Substitutions in a minibinder against a Francisella tularensis integrase

The target is a site-specific integrase from Francisella tularensis.

Target sequence: GLSQNTISSYRTDLKFLQHYFAKTDLISLDFEQLYAFISYRSKIGYSSHSNARMISTLRKFYAWLISTGQTNHNPTAKLT

Starting minibinder sequence: MSLAEAVDLFIEFLRELLAAREAGDEEAIRAVFREFLVRAMAEYLRALGEGQEEYDPEDARRDAERLERFVRAVTGEDPQ

Predicted structure:
Amino acid sequence: GLSQNTISSYRTDLKFLQHYFAKTDLISLDFEQLYAFISYRSKIGYSSHSNARMISTLRKFYAWLISTGQTNHNPTAKLT
Amino acid sequence: MSLAEAVDLFIEFLRELLAAREAGDEEAIRAVFREFLVRAMAEYLRALGEGQEEYDPEDARRDAERLERFVRAVTGEDPQ
Repeated sequence: GLSQNTISSYRTDLKFLQHYFAKTDLISLDFEQLYAFISYRSKIGYSSHSNARMISTLRKFYAWLISTGQTNHNPTAKLT
Repeated sequence: MSLAEAVDLFIEFLRELLAAREAGDEEAIRAVFREFLVRAMAEYLRALGEGQEEYDPEDARRDAERLERFVRAVTGEDPQ
């Protein structure tokens, strides 16, 4: 459910994404870039549990973006 | 829209939705959904370089329905 802790977790995860893809247009991110991003997190020590949370956050973020008309494709569909 | 701007908009939306839910005000919850749908569409059109003319009411209704379904899924409130 939605809570301050949940929102804080979304913010933490999405700020990491934002810093990694600094100055990237939303429409230009694709599956291979997100896959490389998750792989990078693994290489620098993030656990599989932490990466599963990141993927869940990314899916919710892109579902929101699609619902609000900000993009028409979902690069998170194949992420594991 | 930049990735940074999209992230900020998403987090602002979640914070406002949480505040409305904590107040127990169902109409305030609906108003949050309507506000962010309109804002998100306006940002999308501006990013495409198109001036905002009159938004077709039929399209607005469809977009509101899409956003409503998405937010129910994100908040765990699933309409049956």

All structures and binding outcomes described here come from a structure prediction model, and none has been measured.

What happens when M1N changes the binder's first residue and F10V changes its first helix? The pair is predicted to impair binding severely. Met1 only grazes the target, but Phe10 rests against the target's Leu14, Phe61 and Trp64, and the model cannot place the variant with confidence. Valine is probably too short for this hydrophobic patch, though the two substitutions cannot be judged separately.

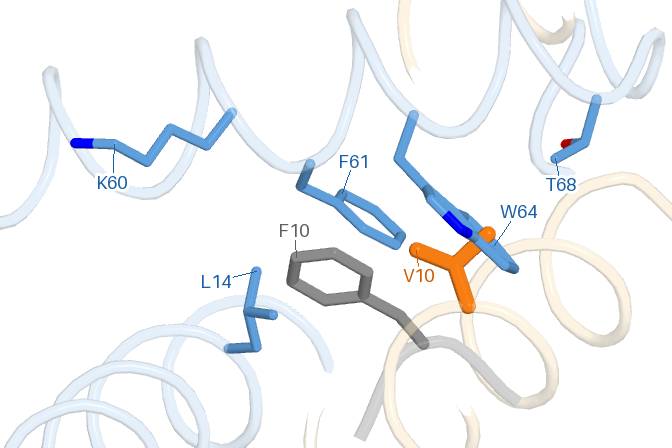
F10V overlaid on the earlier pose, with the old side chain in gray, the new one in orange and target residues, including Leu14, Phe61 and Trp64, in blue. Throughout, dashed lines are the polar contacts of just the one model drawn; the description keeps to bonds found in a majority of the models.

What about Q52E and Y55F, in the loop after the binder's third helix? This step is predicted to improve binding, and it gives the best design so far. Neither position holds a steady contact with the target before or after, so the contacts do not explain the gain.

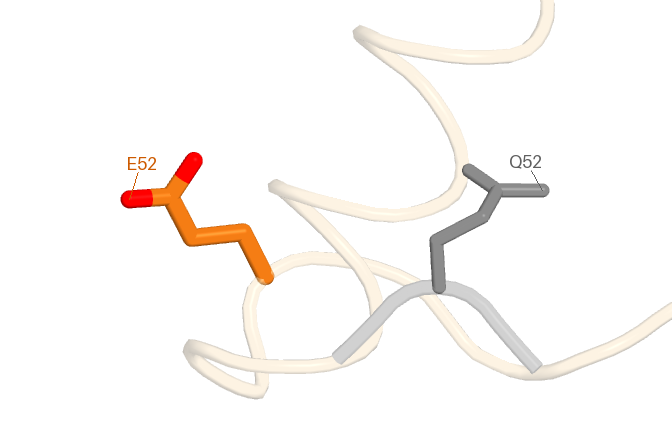
Q52E, with the old binder overlaid on the new pose and no target residue close enough to draw.

How does L17R fare in the first helix? By the model, the variant is far less likely to bind. The binder's Leu17 lies against the target's Leu2, and with arginine there, no reliable pose emerges. The likely reason is that a charged side chain is a poor partner for leucine.

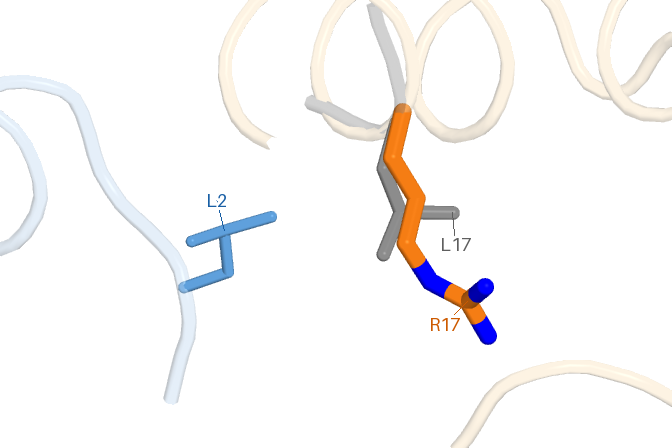
L17R beside the target's Leu2.

Suppose the same helix takes F10M and L18F? The result is expected to be a much weaker binder, and its placement is uncertain. Methionine removes the ring that met the target's Leu14, Phe61 and Trp64, while phenylalanine adds bulk where Leu18 fitted against the target's Leu2, Ser3, Gln4 and Ile7. Either change could be responsible.

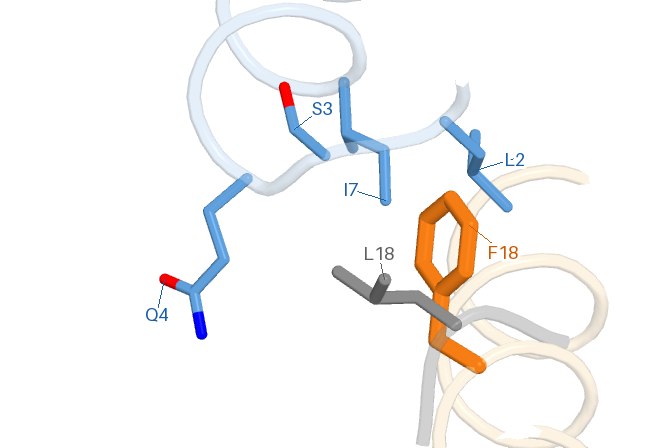
L18F overlaid on the earlier pose, with the target's Leu2, Ser3, Gln4 and Ile7.

What follows from A47V in the third helix and P57E in the fourth? They are predicted to improve binding greatly, and both are carried forward. Ala47 had no lasting contact, whereas the larger Val47 reaches the target's Lys60 and Ala63. The binder also shifts, giving up backbone hydrogen bonds to the target's Thr24 and Leu26. Its Val38 now meets the target's Trp64 and Thr68, and its Arg39 forms a backbone hydrogen bond with the target's Ser67. The added nonpolar surface may help, but so may removing a proline from a helix, even though position 57 makes no steady contact.

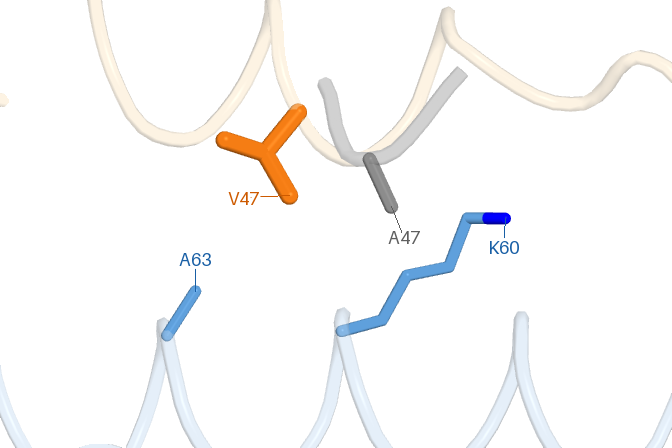
A47V with the target's Lys60 and Ala63, the old binder overlaid on the new pose.

How does the design respond to R21M in the first helix and E54P in a loop? Binding is predicted to be badly impaired. Met21 settles against the target's Leu2, which arginine only brushed, while position 54 loses its light touch on the target's His49. The pose shifts, and the binder's Val38 and Arg39 lose their recently gained contacts. Proline may restrict the loop unfavorably, but its effect is not isolated.

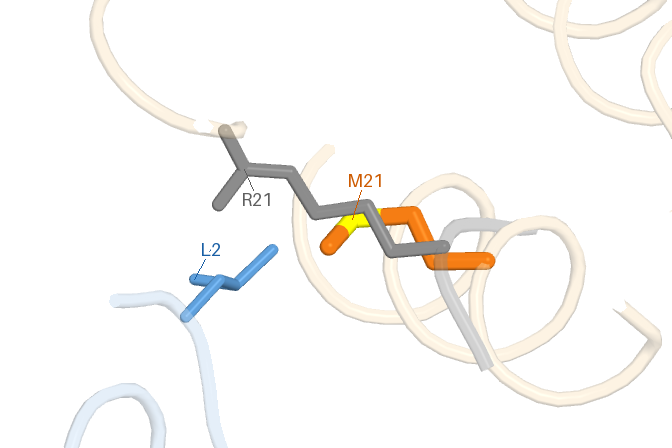
R21M next to the target's Leu2.

And if the fourth helix receives D63Q and L67V? The model makes this variant much less likely to bind. Asp63 had a salt bridge to the target's Arg53 and a hydrogen bond to its Ser50, while Leu67 lay against the target's Thr12, Lys15 and Phe16. In the shifted pose, both new residues sit near the target's Ser67 and Thr68. Losing the charge, shortening the hydrophobic side chain, or both may dislodge this helix.

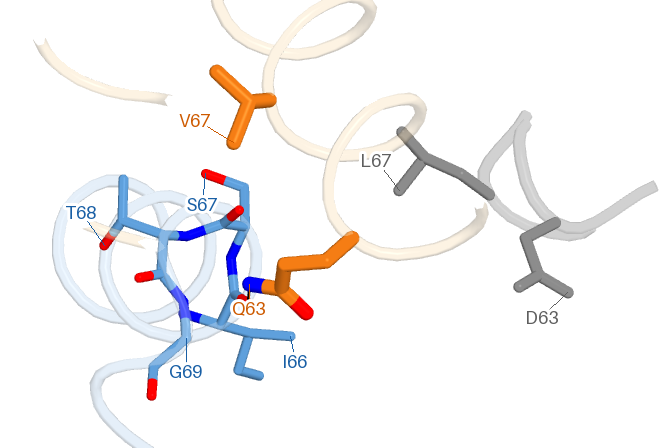
D63Q and L67V with the target's Ile66 through Gly69, the old binder overlaid on the new pose.

What do F36K and R39I do, at the end of the second helix and in the loop beyond? They are predicted to be very harmful. Position 36 hardly reaches the target in either form, but Ile39 lacks the hydrogen bonding that Arg39 had with the target's Ser67, and the binder's Val38 leaves the target's Trp64 and Thr68. Because Arg39 bonded through its backbone, a change in loop shape is a plausible cause.

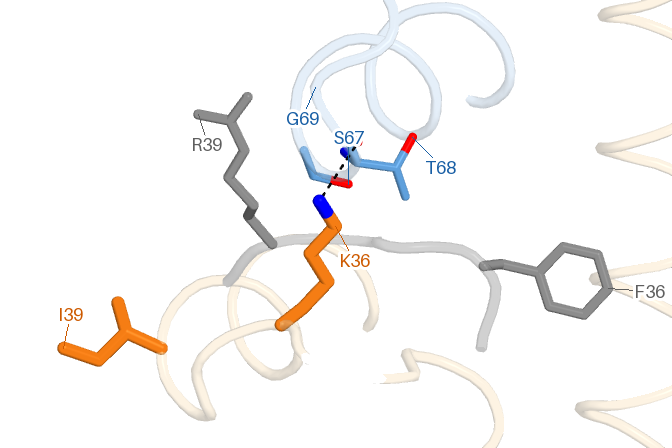
R39I and F36K with the target's Ser67, Thr68 and Gly69, the old binder overlaid on the new pose.

What of L37R, in that same loop? It is predicted to be helpful and joins the best design so far. Both leucine and arginine merely skim the target's Ser67 and Thr68. Elsewhere, the binder's Glu52 gains a hydrogen bond to the target's Tyr10 and a salt bridge to its Lys60, and the binder's Gly51 bonds to the target's Ser56, while Arg39 loses part of its bonding to Ser67. The benefit seems indirect, perhaps because a polar residue suits this peripheral position.

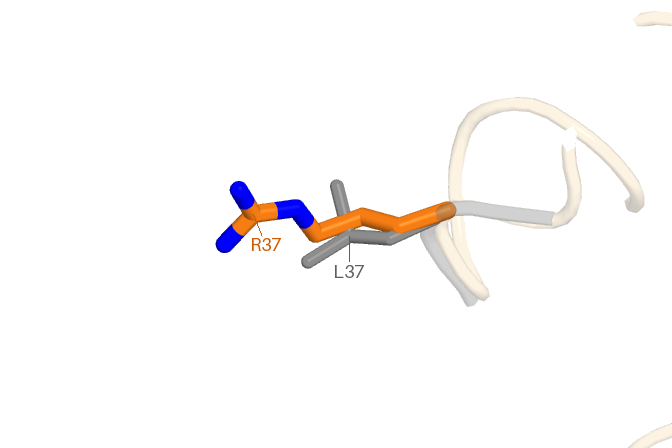
L37R, with no target residue near enough to draw.

Where do F10Y and R39H lead? They are predicted to be harmless but bring no gain, so they are not kept. Like phenylalanine, Tyr10 covers the target's Leu14, Phe61 and Trp64, and His39 retains the backbone bond to the target's Ser67. This fits a preference for an aromatic ring at position 10. The binder's Glu52 loses its polar contacts without evident cost, which cautions against crediting them for the previous gain.

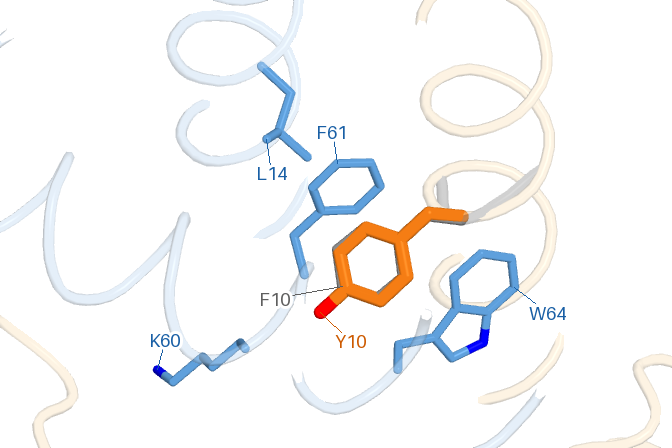
F10Y among the target's Leu14, Lys60, Phe61 and Trp64.

How does L67Y play out in the fourth helix? The variant is expected to be a weaker binder. Tyrosine keeps leucine's contacts with the target's Thr12, Lys15 and Phe16, reaches its His19, and adds a hydrogen bond involving the backbone with its Tyr46. These contacts do not account for the decline, and they show that touching more of the target need not improve a prediction.

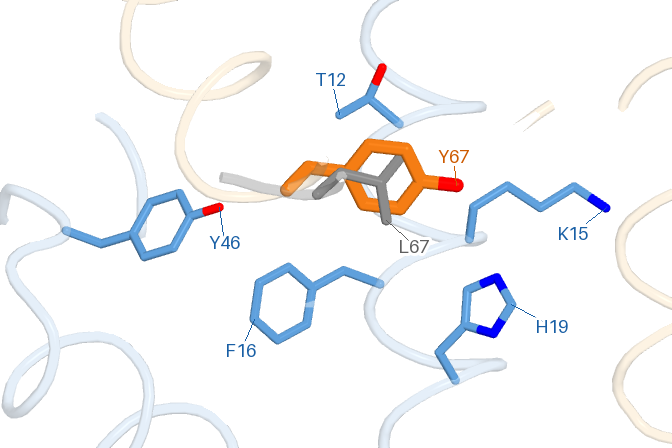
L67Y with the target's Thr12, Lys15, Phe16, His19 and Tyr46.

What if E54D in the loop accompanies F70A in the fourth helix? This step is predicted to impair binding. Phe70 sat among the target's Phe16, His19, Tyr20 and Tyr40, and alanine holds on to none of them. Asp54 also lacks the backbone hydrogen bond that Glu54 made with the target's His49. Taking a ring out of an aromatic cluster is a likely cost, although the loop change may contribute.

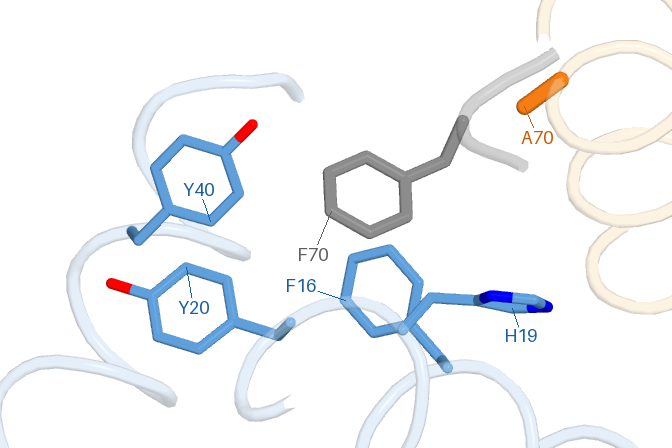
F70A facing the target's Phe16, His19, Tyr20 and Tyr40.

And E54M by itself? Predicted binding is about unchanged, and the design keeps glutamate. Met54 preserves the backbone bond to the target's His49 and leans on its Ala52 and Arg53, while the binder's Glu53 loses contact with that arginine. Position 54 apparently does not need a negative charge.

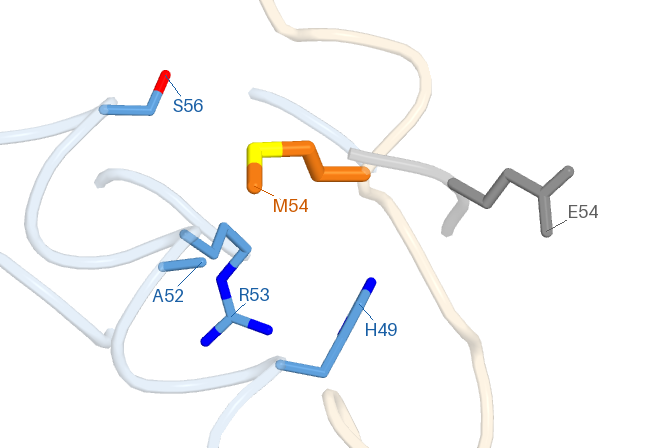
E54M near the target's His49, Ala52, Arg53 and Ser56.

Back in the first helix, what does V7W do? It makes the design far less likely to bind, by the model. Tryptophan touches the target's Leu14 and Phe61, just as valine did, but the binder's Ala4 parts from the target's Gln18, and its Asp8 loses a salt bridge to the target's Lys15. The large ring probably props this stretch of helix away from the surface.

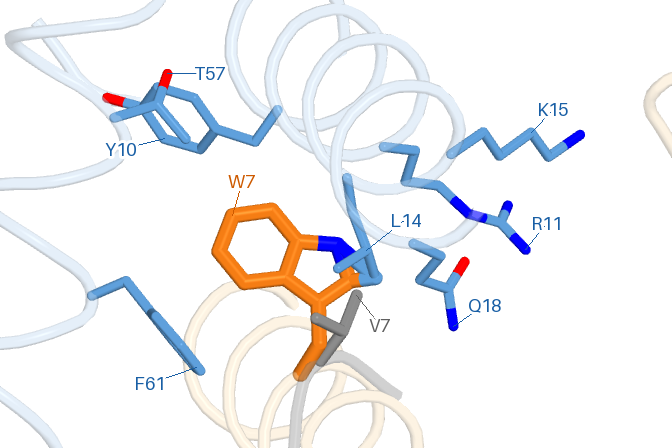
V7W with target residues including Leu14, Lys15, Gln18 and Phe61.

What comes of pairing L18Q in that helix with E52D in the loop? The pair is predicted to be harmless, though it is not adopted. Gln18 stays against the target's Leu2 and Ile7 but lets go of its Ser3 and Gln4. Asp52 reproduces glutamate's bonds to the target's Tyr10 and Lys60. The shorter acid seems to reach far enough, and position 18 appears to tolerate a polar residue of roughly leucine's size.

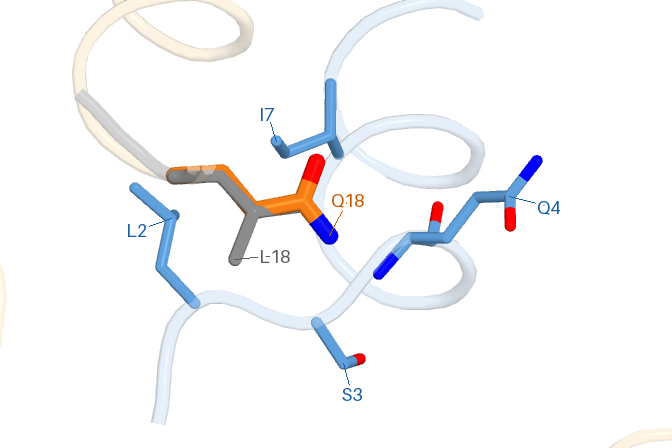
L18Q beside the target's Leu2, Ser3, Gln4 and Ile7.

How about A4T with F13I, both in the first helix? A much weaker binder is expected. Thr4 adds a hydrogen bond to the target's Gln18, which alanine already touched, and Ile13 still meets the target's Trp64. Yet the binder's Met1, Leu17 and Val38 lose their contacts with the target's Gln70, Leu2 and Trp64, respectively. Both new side chains branch close to the backbone, which helices tend to disfavor, so either might disturb the fit.

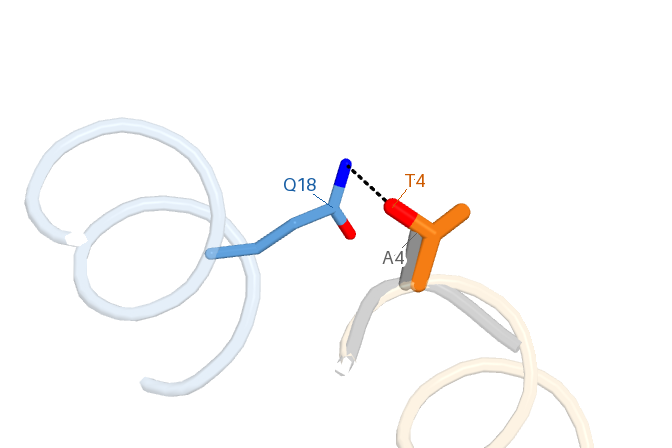
A4T next to the target's Gln18.

What happens when F55Y restores the loop's original tyrosine? By the model, binding is about as likely as before, and Phe55 stays. Phenylalanine rests on the target's Asn5, whereas tyrosine only grazes its Ser9. This hints that Q52E mattered more when the two positions changed together, though the pose has moved since then.

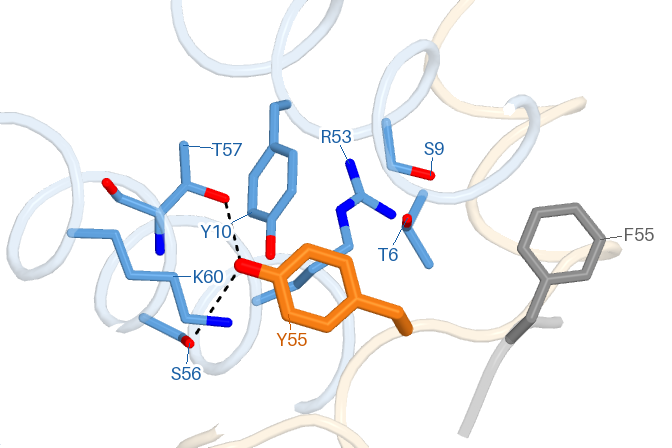
F55Y with target residues including Thr6, Ser9, Tyr10 and Arg53.

What is the effect of A4P in the first helix with R39S in the loop? They are predicted to leave binding much the same and are not retained. Pro4 touches the target's Gln18 as alanine did, and it is probably tolerated because it sits in the helix's first turn. Ser39 keeps the backbone bond to the target's Ser67 and adds a side-chain bond to it. The binder's Glu52 again loses its polar contacts without apparent penalty.

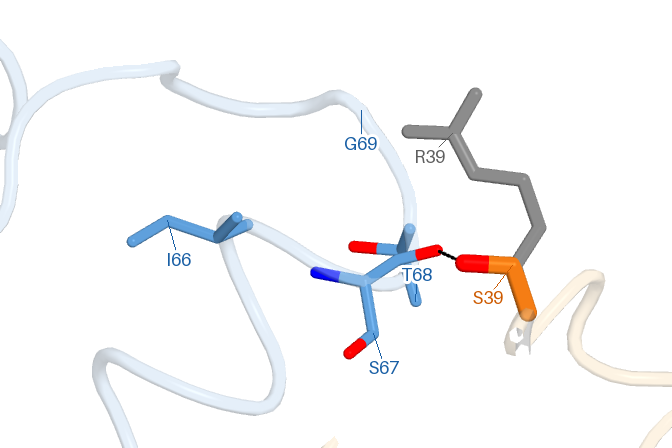
R39S beside the target's Ile66, Ser67, Thr68 and Gly69.

The best design overall carries L37R, A47V, Q52E, Y55F and P57E. It is expected to be a much stronger binder than the starting design, and its interface is modelled with confidence.

Final sequence: MSLAEAVDLFIEFLRELLAAREAGDEEAIRAVFREFRVRAMAEYLRVLGEGEEEFDEEDARRDAERLERFVRAVTGEDPQ

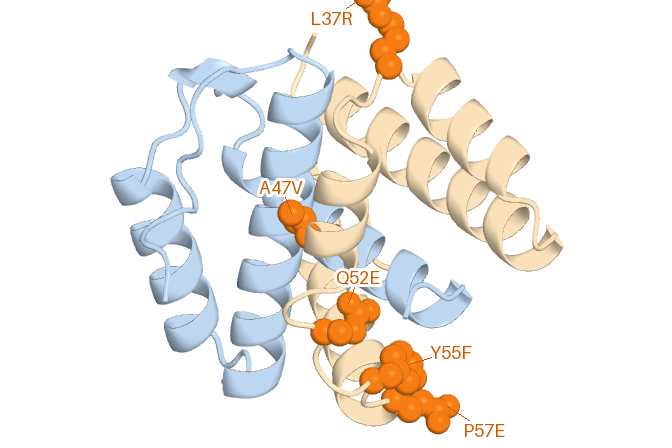
The final complex, with the target in pale blue, the binder in pale orange and side chains that differ from the start as orange spheres.

So what does this target want from a binder? The predictions favor a first helix with closely fitted hydrophobic side chains: a compact one at position 7 against the target's Leu14 and Phe61, an aromatic ring at 10 reaching those residues and Trp64, and leucine at 17 against the target's Leu2. In the fourth helix, they favor an acid at 63 near the target's Arg53, leucine at 67 against its Phe16, and a ring at 70 in the neighboring aromatic cluster, although much of this evidence comes from paired substitutions.

Between those helices, the favored pose sets the binder's Val47 against the target's Lys60, its Val38 against Trp64 and Thr68, and the backbone of its residue 39 against Ser67. Arginine, histidine and serine all serve at 39, and binder positions 18, 52, 54 and 55 also allow some variety. The predictions argue against tryptophan at 7, arginine at 17 and tyrosine at 67, and against changes that pull the binder's Val38 away from the target's Trp64.